# Side-chain requirements of a minibinder against a peptidase M15A domain protein

The target was a peptidase M15A C-terminal domain-containing protein, possibly a single domain of it: MLNKYFKRKEFACRCGCGTSTVDAELLQVVTDVREHFGVPVVITSGHRCSNHNRRVGGAASSMHMTGKAADIKVSGVLPSTVATYLEEKYPSQYGIGRYNSFTHIDVRDGKARWRG

The starting design was a 93-residue minibinder: QSAAEKRREIRRKFRRIARLIRAMRATTDARRSERLFERLDGTIGEALQLAEALGEARFTRRVARAMSIAEELEDRTDGLEERARRRARRASQ

Computed backbone of the complex, before any changes:
């Protein structure tokens, strides 16, 4: 277990390679989400290894490659509600992306907000 | 709306999801990929709501697979955008 709520494998690259880099700051942020909503948080996309990123045509600068990004779904909670919580808790920090089927969070230096 | 009506509706959403996935895989244009992703993400969101209301594992599993594919396609779209930006910078030098 990475902590009380998350196992490392929940962040594993979907290609099956076994790599599962998770930045400590990212882990703390998703843990805050889990504690705030009080229901399971699904990591729908975590770490992406360089081979998988190349295969899907992803950006060379993708923060998923360094374990600094996660796409999440909170059970029974709208993705926009999750995004609003993150924006209110971290008003001057992080990248937060609003989508209809998930919420993106990354622990970049600086602030970024977007809608998918 | 009855369960039967919801099942018909979610099956229509899955057909639309499949078409959008195929269209996204076929394009290398970043702006078109962005527009298609917006539609895909919205349709998956609608399917998720129907699947949760129906409570049937077959539909929740299918939505989960669609979400996984959509996240890879979002990553692909980001890659298309990054490469387009690099081309534009080189052209302006």
């Amino acid at each position: 277990m990475l902590n009380k709520y998350f196992k490392r494998k929940e962040f594993a690259c979907r290609c099956g390679c076994g790599t599962s880099t998770v930045d400590a700051e990212l882990l703390q942020v998703v843990t805050d989400v889990r504690e705030h909503f009080g229901v399971p948080v699904v990591i729908t996309s975590g770490h992406r290894c360089s081979n998988h990123n190349r295969r899907v045509g992803g950006a060379a600068s993708s923060m998923h490659m360094t374990g600094k990004a996660a796409d999440i779904k909170v059970s029974g909670v709208l993705p926009s509600t999750v995004a609003t919580y993150l924006e209110e808790k971290y008003p001057s920090q992080y990248g937060i992306g609003r989508y209809n089927s998930f919420t993106h969070i990354d622990v970049r230096d600086g602030k970024a907000r977007w809608r998918g | 709306q009855s369960a039967a009506e919801k099942r018909r509706e979610i099956r229509r959403k899955f057909r639309r999801i499949a078409r959008l996935i195929r269209a996204m895989r076929a394009t290398t244009d970043a702006r078109r990929s962005e527009r298609l992703f917006e539609r895909l993400d919205g349709t998956i969101g609608e399917a998720l709501q129907l699947a949760e209301a129906l409570g049937e594992a077959r539909f929740t599993r299918r939505v989960a697979r669609a979400m996984s594919i959509a996240e890879e396609l979002e990553d692909r779209t980001d890659g298309l955008e990054e490469r387009a930006r690099r081309r534009a910078r080189r052209a302006s030098q």

The site was largely made of target loops, alongside the strand residues Thr44, Asp71 and Lys73. Binder helix 2 lay against target Lys73 and the loop from Tyr99 to Phe102. Helix 3 ran past target Arg14, Thr44 and Arg48 towards the stretch from His52 to Ser61. All structures and binding outcomes described here were computed rather than measured. Each variant carried substitutions in the binder, and was made from and compared with the best design so far.

## The Asn100 loop and the arginines of the target

With Asp41→Glu + Ile44→Leu + Met67→Arg, the predicted interaction was severely undermined. Asp41 had hydrogen-bonded to target Asn100 and Ser101, including their backbone, while Ile44 and, marginally, Met67 touched that serine. No reliable complex emerged. A longer acid may have misplaced those bonds, but its effect was not isolated.

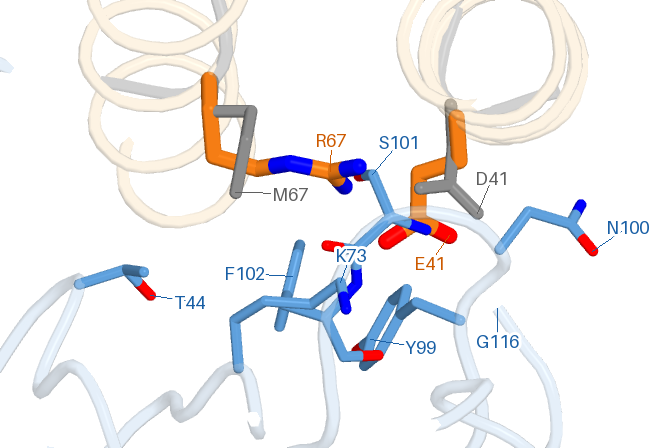
Asp41→Glu and Met67→Arg near target Thr44, Asn100 and Ser101, with old side chains in gray, new ones in orange and target residues in blue. In every panel, a dashed line is a polar contact in that particular model; the text goes by what most predictions agree on, which may be fewer bonds.

Asp41→Ser + Gly42→His + Glu71→His was predicted to impair binding greatly. Gly42 had grazed target Asn100, and Glu71 had formed a salt bridge with target Arg14 and a hydrogen bond with Thr44. With Asp41 also replaced and the new arrangement uncertain, no single substitution could be blamed.

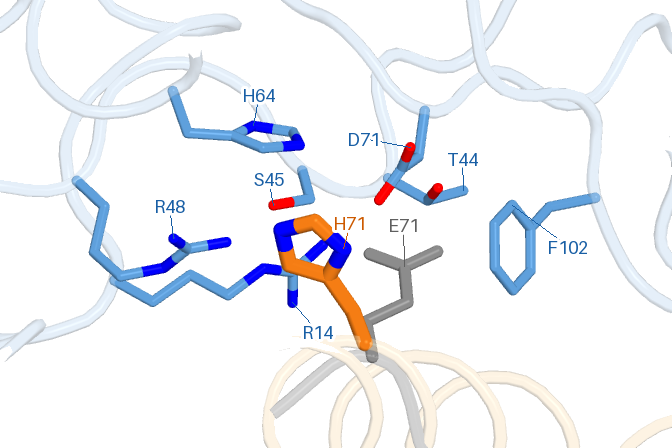
Glu71→His among target Arg14, Thr44, Asp71 and Phe102.

The expected effect of Asp75→Phe on affinity was detrimental. The aspartate had formed a salt bridge with target Arg48, which an uncharged ring cannot do. That was a plausible cause, although the ring's position remained unresolved.

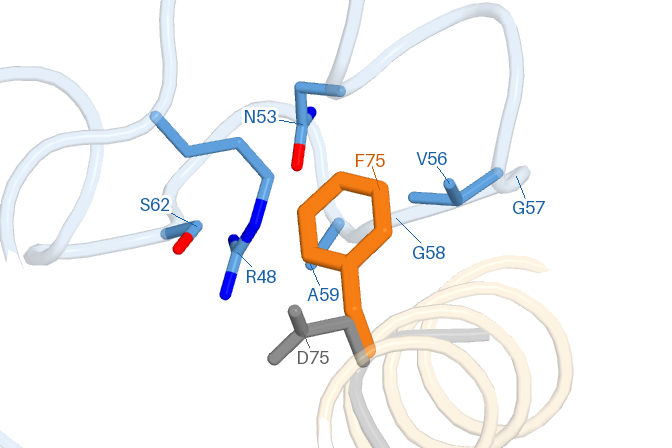
Asp75→Phe near target Arg48, Val56 and Ser62.

The Thr28→Glu variant gave roughly unchanged predicted affinity. Neither side chain made lasting contact with the target from this binder loop, and threonine was retained.

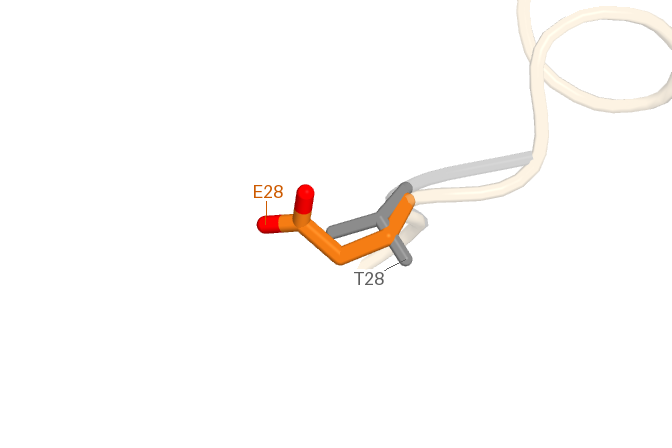
Thr28→Glu, with no target residue near enough to be drawn.

Owing to Glu71→Asp, the modelled interaction was weakened. From helix 3, the glutamate had reached target Arg14, Thr44 and Phe102. The variant could not be placed reliably, but since aspartate keeps the charge and is one methylene shorter, reach probably mattered.

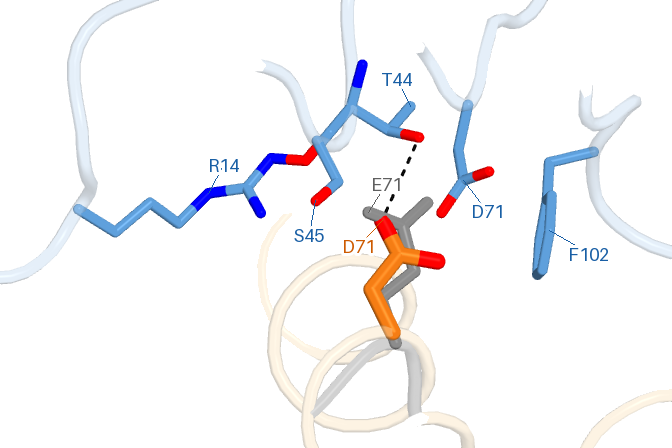
Glu71→Asp beside target Arg14, Thr44 and Phe102.

For Glu38→Tyr + Glu72→Leu + Asp75→Leu, the prediction was a large impairment. Glu38 had been peripheral, whereas Glu72 had hydrogen-bonded to target His52 and Asp75 had paired with target Arg48. Leucine can supply neither polar interaction, which may explain why no clear binding mode appeared.

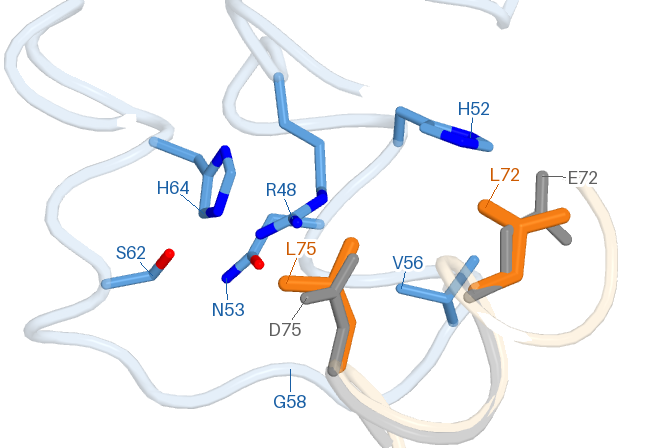
Asp75→Leu and Glu72→Leu near target Arg48, His52 and Val56.

## Target Tyr99 and the Gly57–Ser61 loop

The computed effect of Phe37→Tyr was strongly detrimental. This helix 2 ring had rested against target Tyr99 and Phe102. The added hydroxyl may have lacked room or a polar partner there, though no dependable structure showed this.

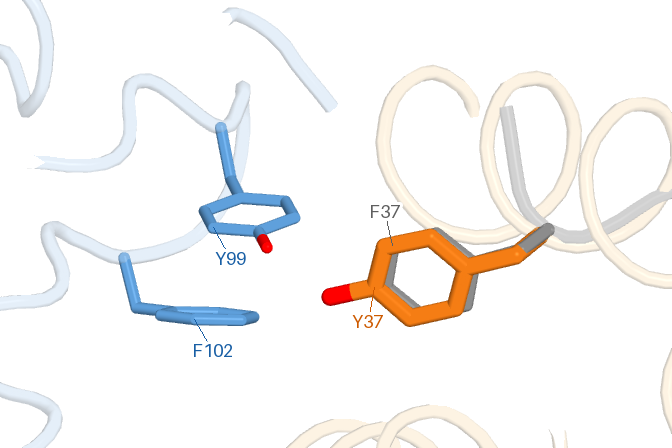
Phe37→Tyr beside target Tyr99 and Phe102.

The Ile44→Val + Glu74→Asp + Asp75→Asn variant showed a large loss of predicted affinity. The original residues had met target Ser101, Tyr99 and Arg48, respectively, and the new contacts could not be established. Shortening the first two side chains or neutralizing the third could each have contributed.

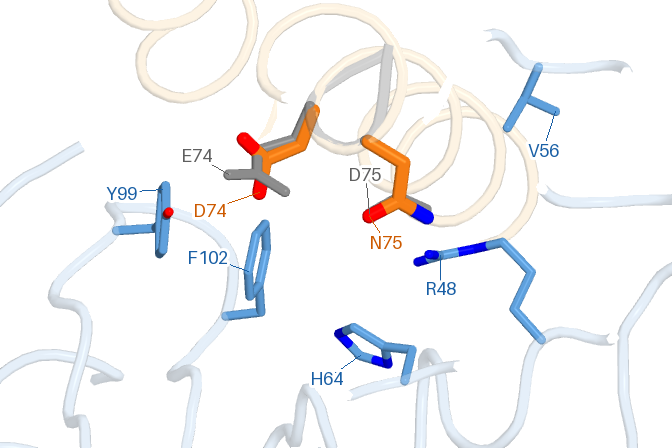
Asp75→Asn and Glu74→Asp near target Arg48, Tyr99 and Phe102.

Because of Gly79→Val, the predicted interaction deteriorated sharply. Gly79, in helix 3, had skimmed target Gly57, Gly58 and Ala59. The variant found no well-defined fit, suggesting that a branched side chain obstructed this close approach, although valine is also a modest helix former.

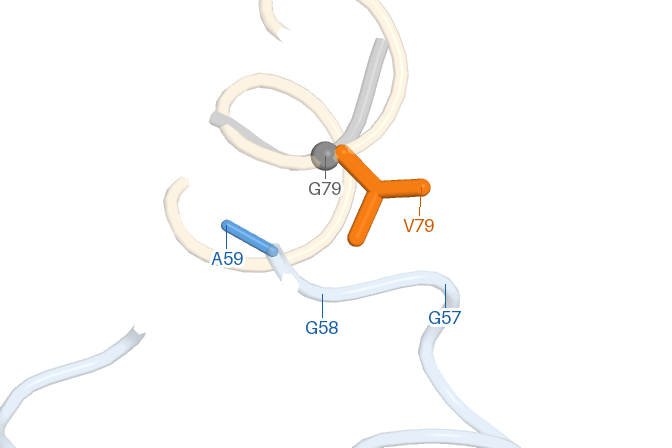
Gly79→Val opposite target Gly57, Gly58 and Ala59.

Asp75→Glu was predicted to make little difference and was not kept. Glutamate preserved the salt bridge to target Arg48 and added a hydrogen bond to Ser62, while binder Phe37 lost contact with target Phe102. Charge thus seemed more important than length at position 75.

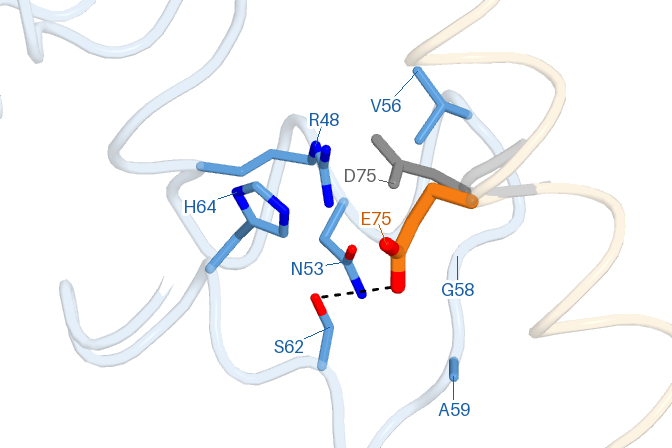
Asp75→Glu with target Arg48 and Ser62.

The expected effect of Met67→Gly + Arg76→Glu + Glu82→Val was highly detrimental. Arg76 had leaned on target Val56, and Glu82 had hydrogen-bonded to the target backbone at Ala60 and Ser61. Valine cannot replace those bonds, and glycine can loosen a helix, but the uncertain model did not separate these explanations.

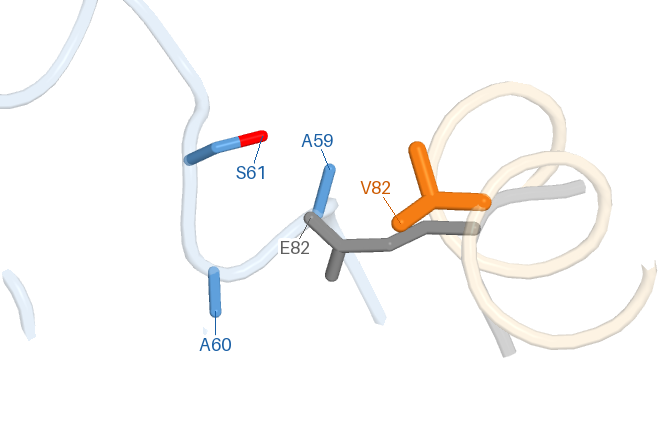
Glu82→Val beside target Ala59, Ala60 and Ser61.

The Glu72→Gln + Arg76→Pro + Arg83→Lys variant brought a steep fall in predicted affinity. These helix 3 positions had contacted target His52, Val56 and the Gly57 backbone, and no trustworthy arrangement remained. Proline may have distorted the helix, though it was not tested alone.

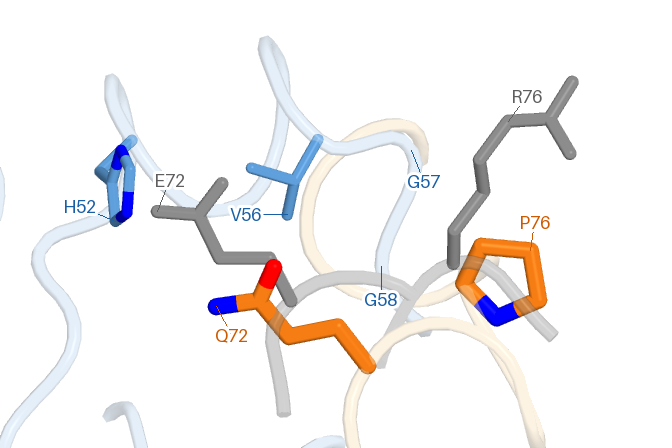
Glu72→Gln and Arg76→Pro near target His52, Val56 and Gly57.

## The surface around target Phe102 and Asp71

With Glu74→Leu, the predicted interaction was greatly reinforced, and this became the best design so far. Glutamate had touched and hydrogen-bonded to target Tyr99, whereas leucine nestled against both Tyr99 and Phe102. A nonpolar side chain on helix 3 probably suited these rings better than a carboxylate, which is costly to remove from water. The gain came despite the loss of binder Glu72's bond to target His52.

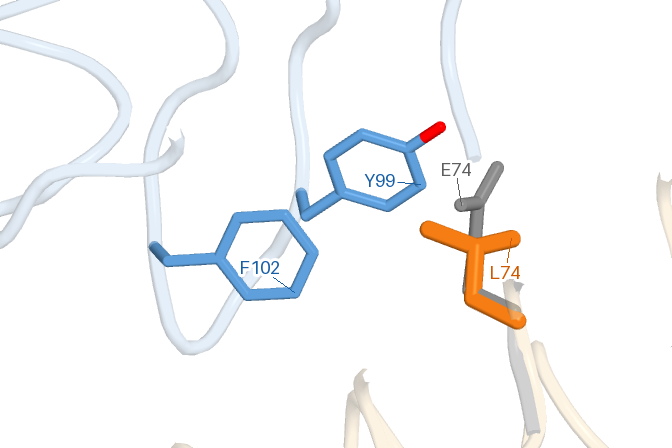
Glu74→Leu beside target Tyr99 and Phe102.

On that background, Glu71→His was predicted to improve binding greatly, and it too was carried forward. Glutamate had sat close to the like charge of target Asp71. Histidine instead hydrogen-bonded to that aspartate, kept the bond to target Thr44 and lay against Ser45 and Phe102, apparently exchanging repulsion for attraction. Elsewhere, binder Glu52 gained a bond to the backbone of target Gly76, and binder Met67 settled against target Thr44. The same substitution had appeared in an unfavorable triple variant, illustrating how little a combination reveals about each member.

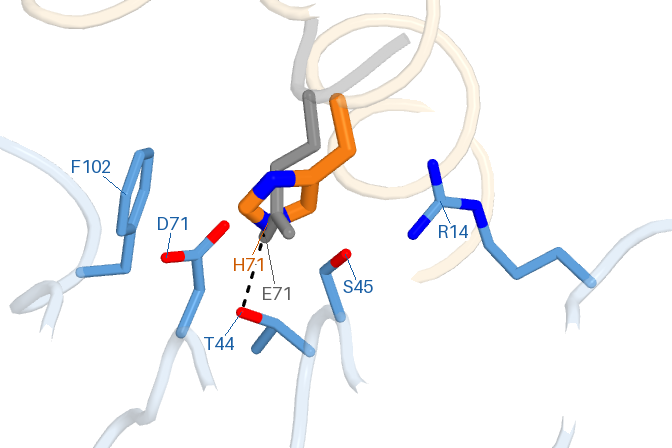
Glu71→His among target Thr44, Ser45, Asp71 and Phe102.

The computed effect of His71→Leu was strongly detrimental. Leucine still touched target Thr44, Asp71 and Phe102, but the histidine's hydrogen bonds disappeared, as did the bond from binder Glu52 to target Gly76. Although binder Phe37 regained contact with target Phe102, nonpolar contact alone seemed insufficient at position 71.

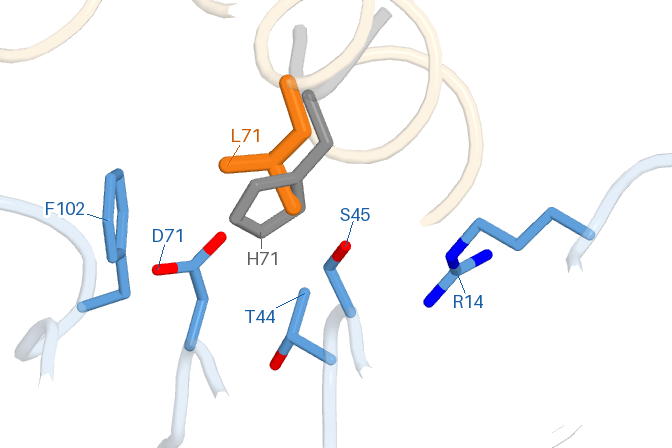
His71→Leu among target Thr44, Asp71 and Phe102.

## The periphery and the Arg14–Thr44 patch of the target

The Arg86→Ala variant left predicted affinity about level and was not retained. Neither residue engaged the target steadily from helix 3. Binder Glu52 again lost its bond to target Gly76, suggesting that this bond contributed little.

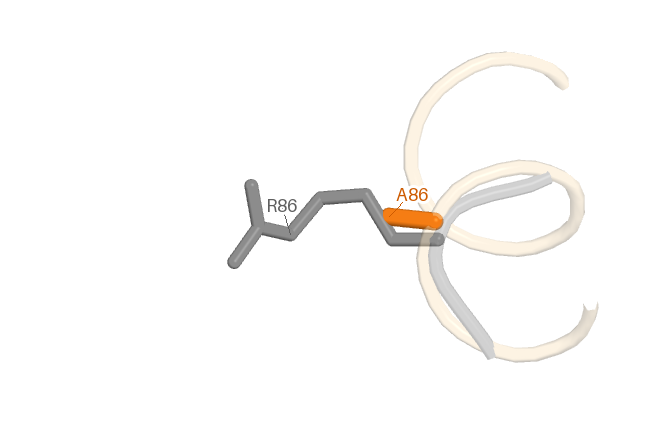
Arg86→Ala, with no target residue close enough to show.

Through Glu38→Arg + Glu72→Asp + Asp78→Glu, the modelled interaction was strengthened, and all three were carried forward. Glu72 had by then contacted only target Val56; aspartate kept that contact and added a salt bridge to Arg14 and a hydrogen bond to His52. Binder Arg38 came to rest on target Gly116, while position 78 remained marginal. The new polar contacts offered a plausible explanation, but no variant isolated them.

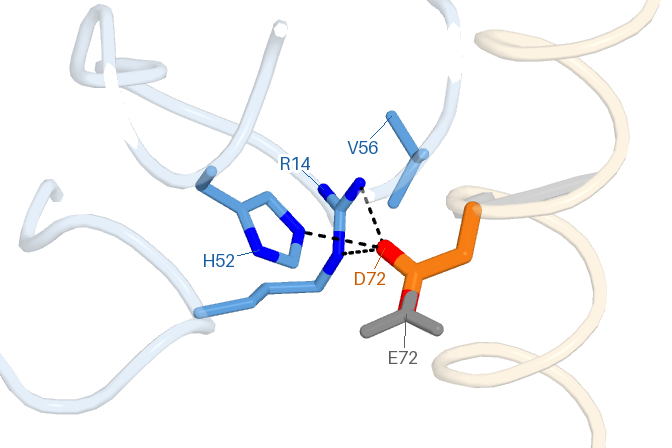
Glu72→Asp with target Arg14, His52 and Val56.

Asp41→Tyr + His71→Trp + Asp72→Leu was predicted to impair binding severely. The replaced residues had hydrogen-bonded to target Asn100 and Ser101, Thr44 and Asp71, and His52, respectively. Larger, less polar side chains probably disrupted several of these anchors, and no convincing complex was obtained.

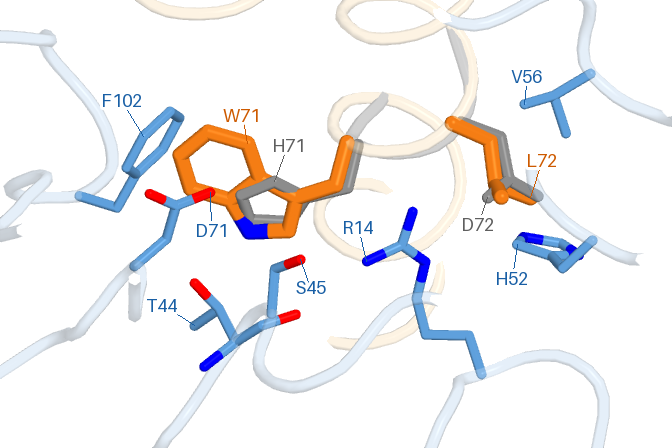
His71→Trp and Asp72→Leu near target Arg14, Thr44, His52 and Asp71.

The expected effect of Met67→Arg alone was highly detrimental. Methionine had lain against target Thr44 and Ser101, whereas the arginine variant had no settled placement. A bulky, charged group may have been hard to accommodate there, and could also have contributed to the first variant's result.

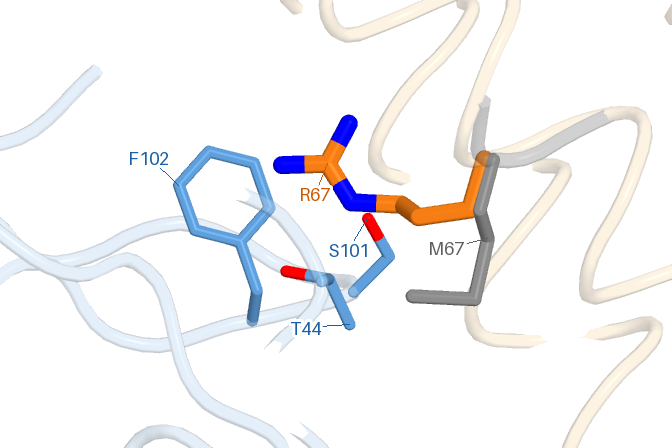
Met67→Arg near target Thr44, Ser101 and Phe102.

## The interface as a whole

The best design overall combined Glu38→Arg + Glu71→His + Glu72→Asp + Glu74→Leu + Asp78→Glu. It was predicted to bind far better than the start, with an interface modelled with confidence.

Its sequence was: QSAAEKRREIRRKFRRIARLIRAMRATTDARRSERLFRRLDGTIGEALQLAEALGEARFTRRVARAMSIAHDLLDRTEGLEERARRRARRASQ

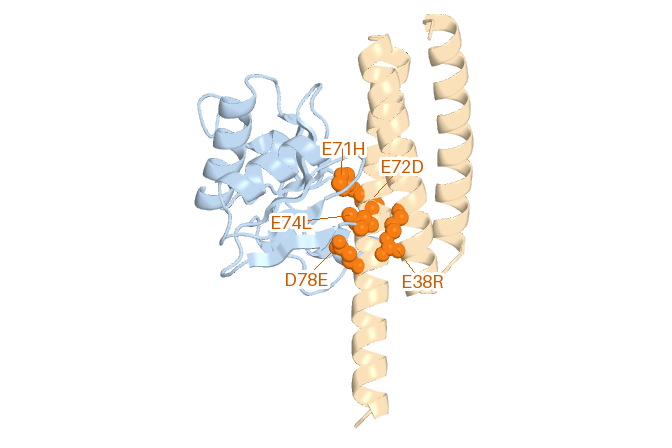
The final complex, with the target in pale blue, the binder in pale orange and side chains that differ from the start as orange spheres.

The predictions most clearly favored leucine at binder position 74, against target Tyr99 and Phe102, and histidine at 71, hydrogen-bonding to target Thr44 and Asp71. Nearby, they favored keeping binder Phe37 and Met67. Acidic binder residues supplied the surrounding polar contacts: Asp41 to the target's Asn100 loop, Asp72 to its Arg14 and His52, either acid at 75 to its Arg48, and Glu82 to its Ala60 and Ser61. Of these acids, only position 75 was varied alone.

The predictions disfavored an acid or a leucine at binder position 71, an added hydroxyl at 37, arginine at 67, loss of the charge at 75 and, less certainly, proline within helix 3. Where that helix passed the target's Gly57–Ala59 segment, they favored keeping the small Gly79 over a branched side chain.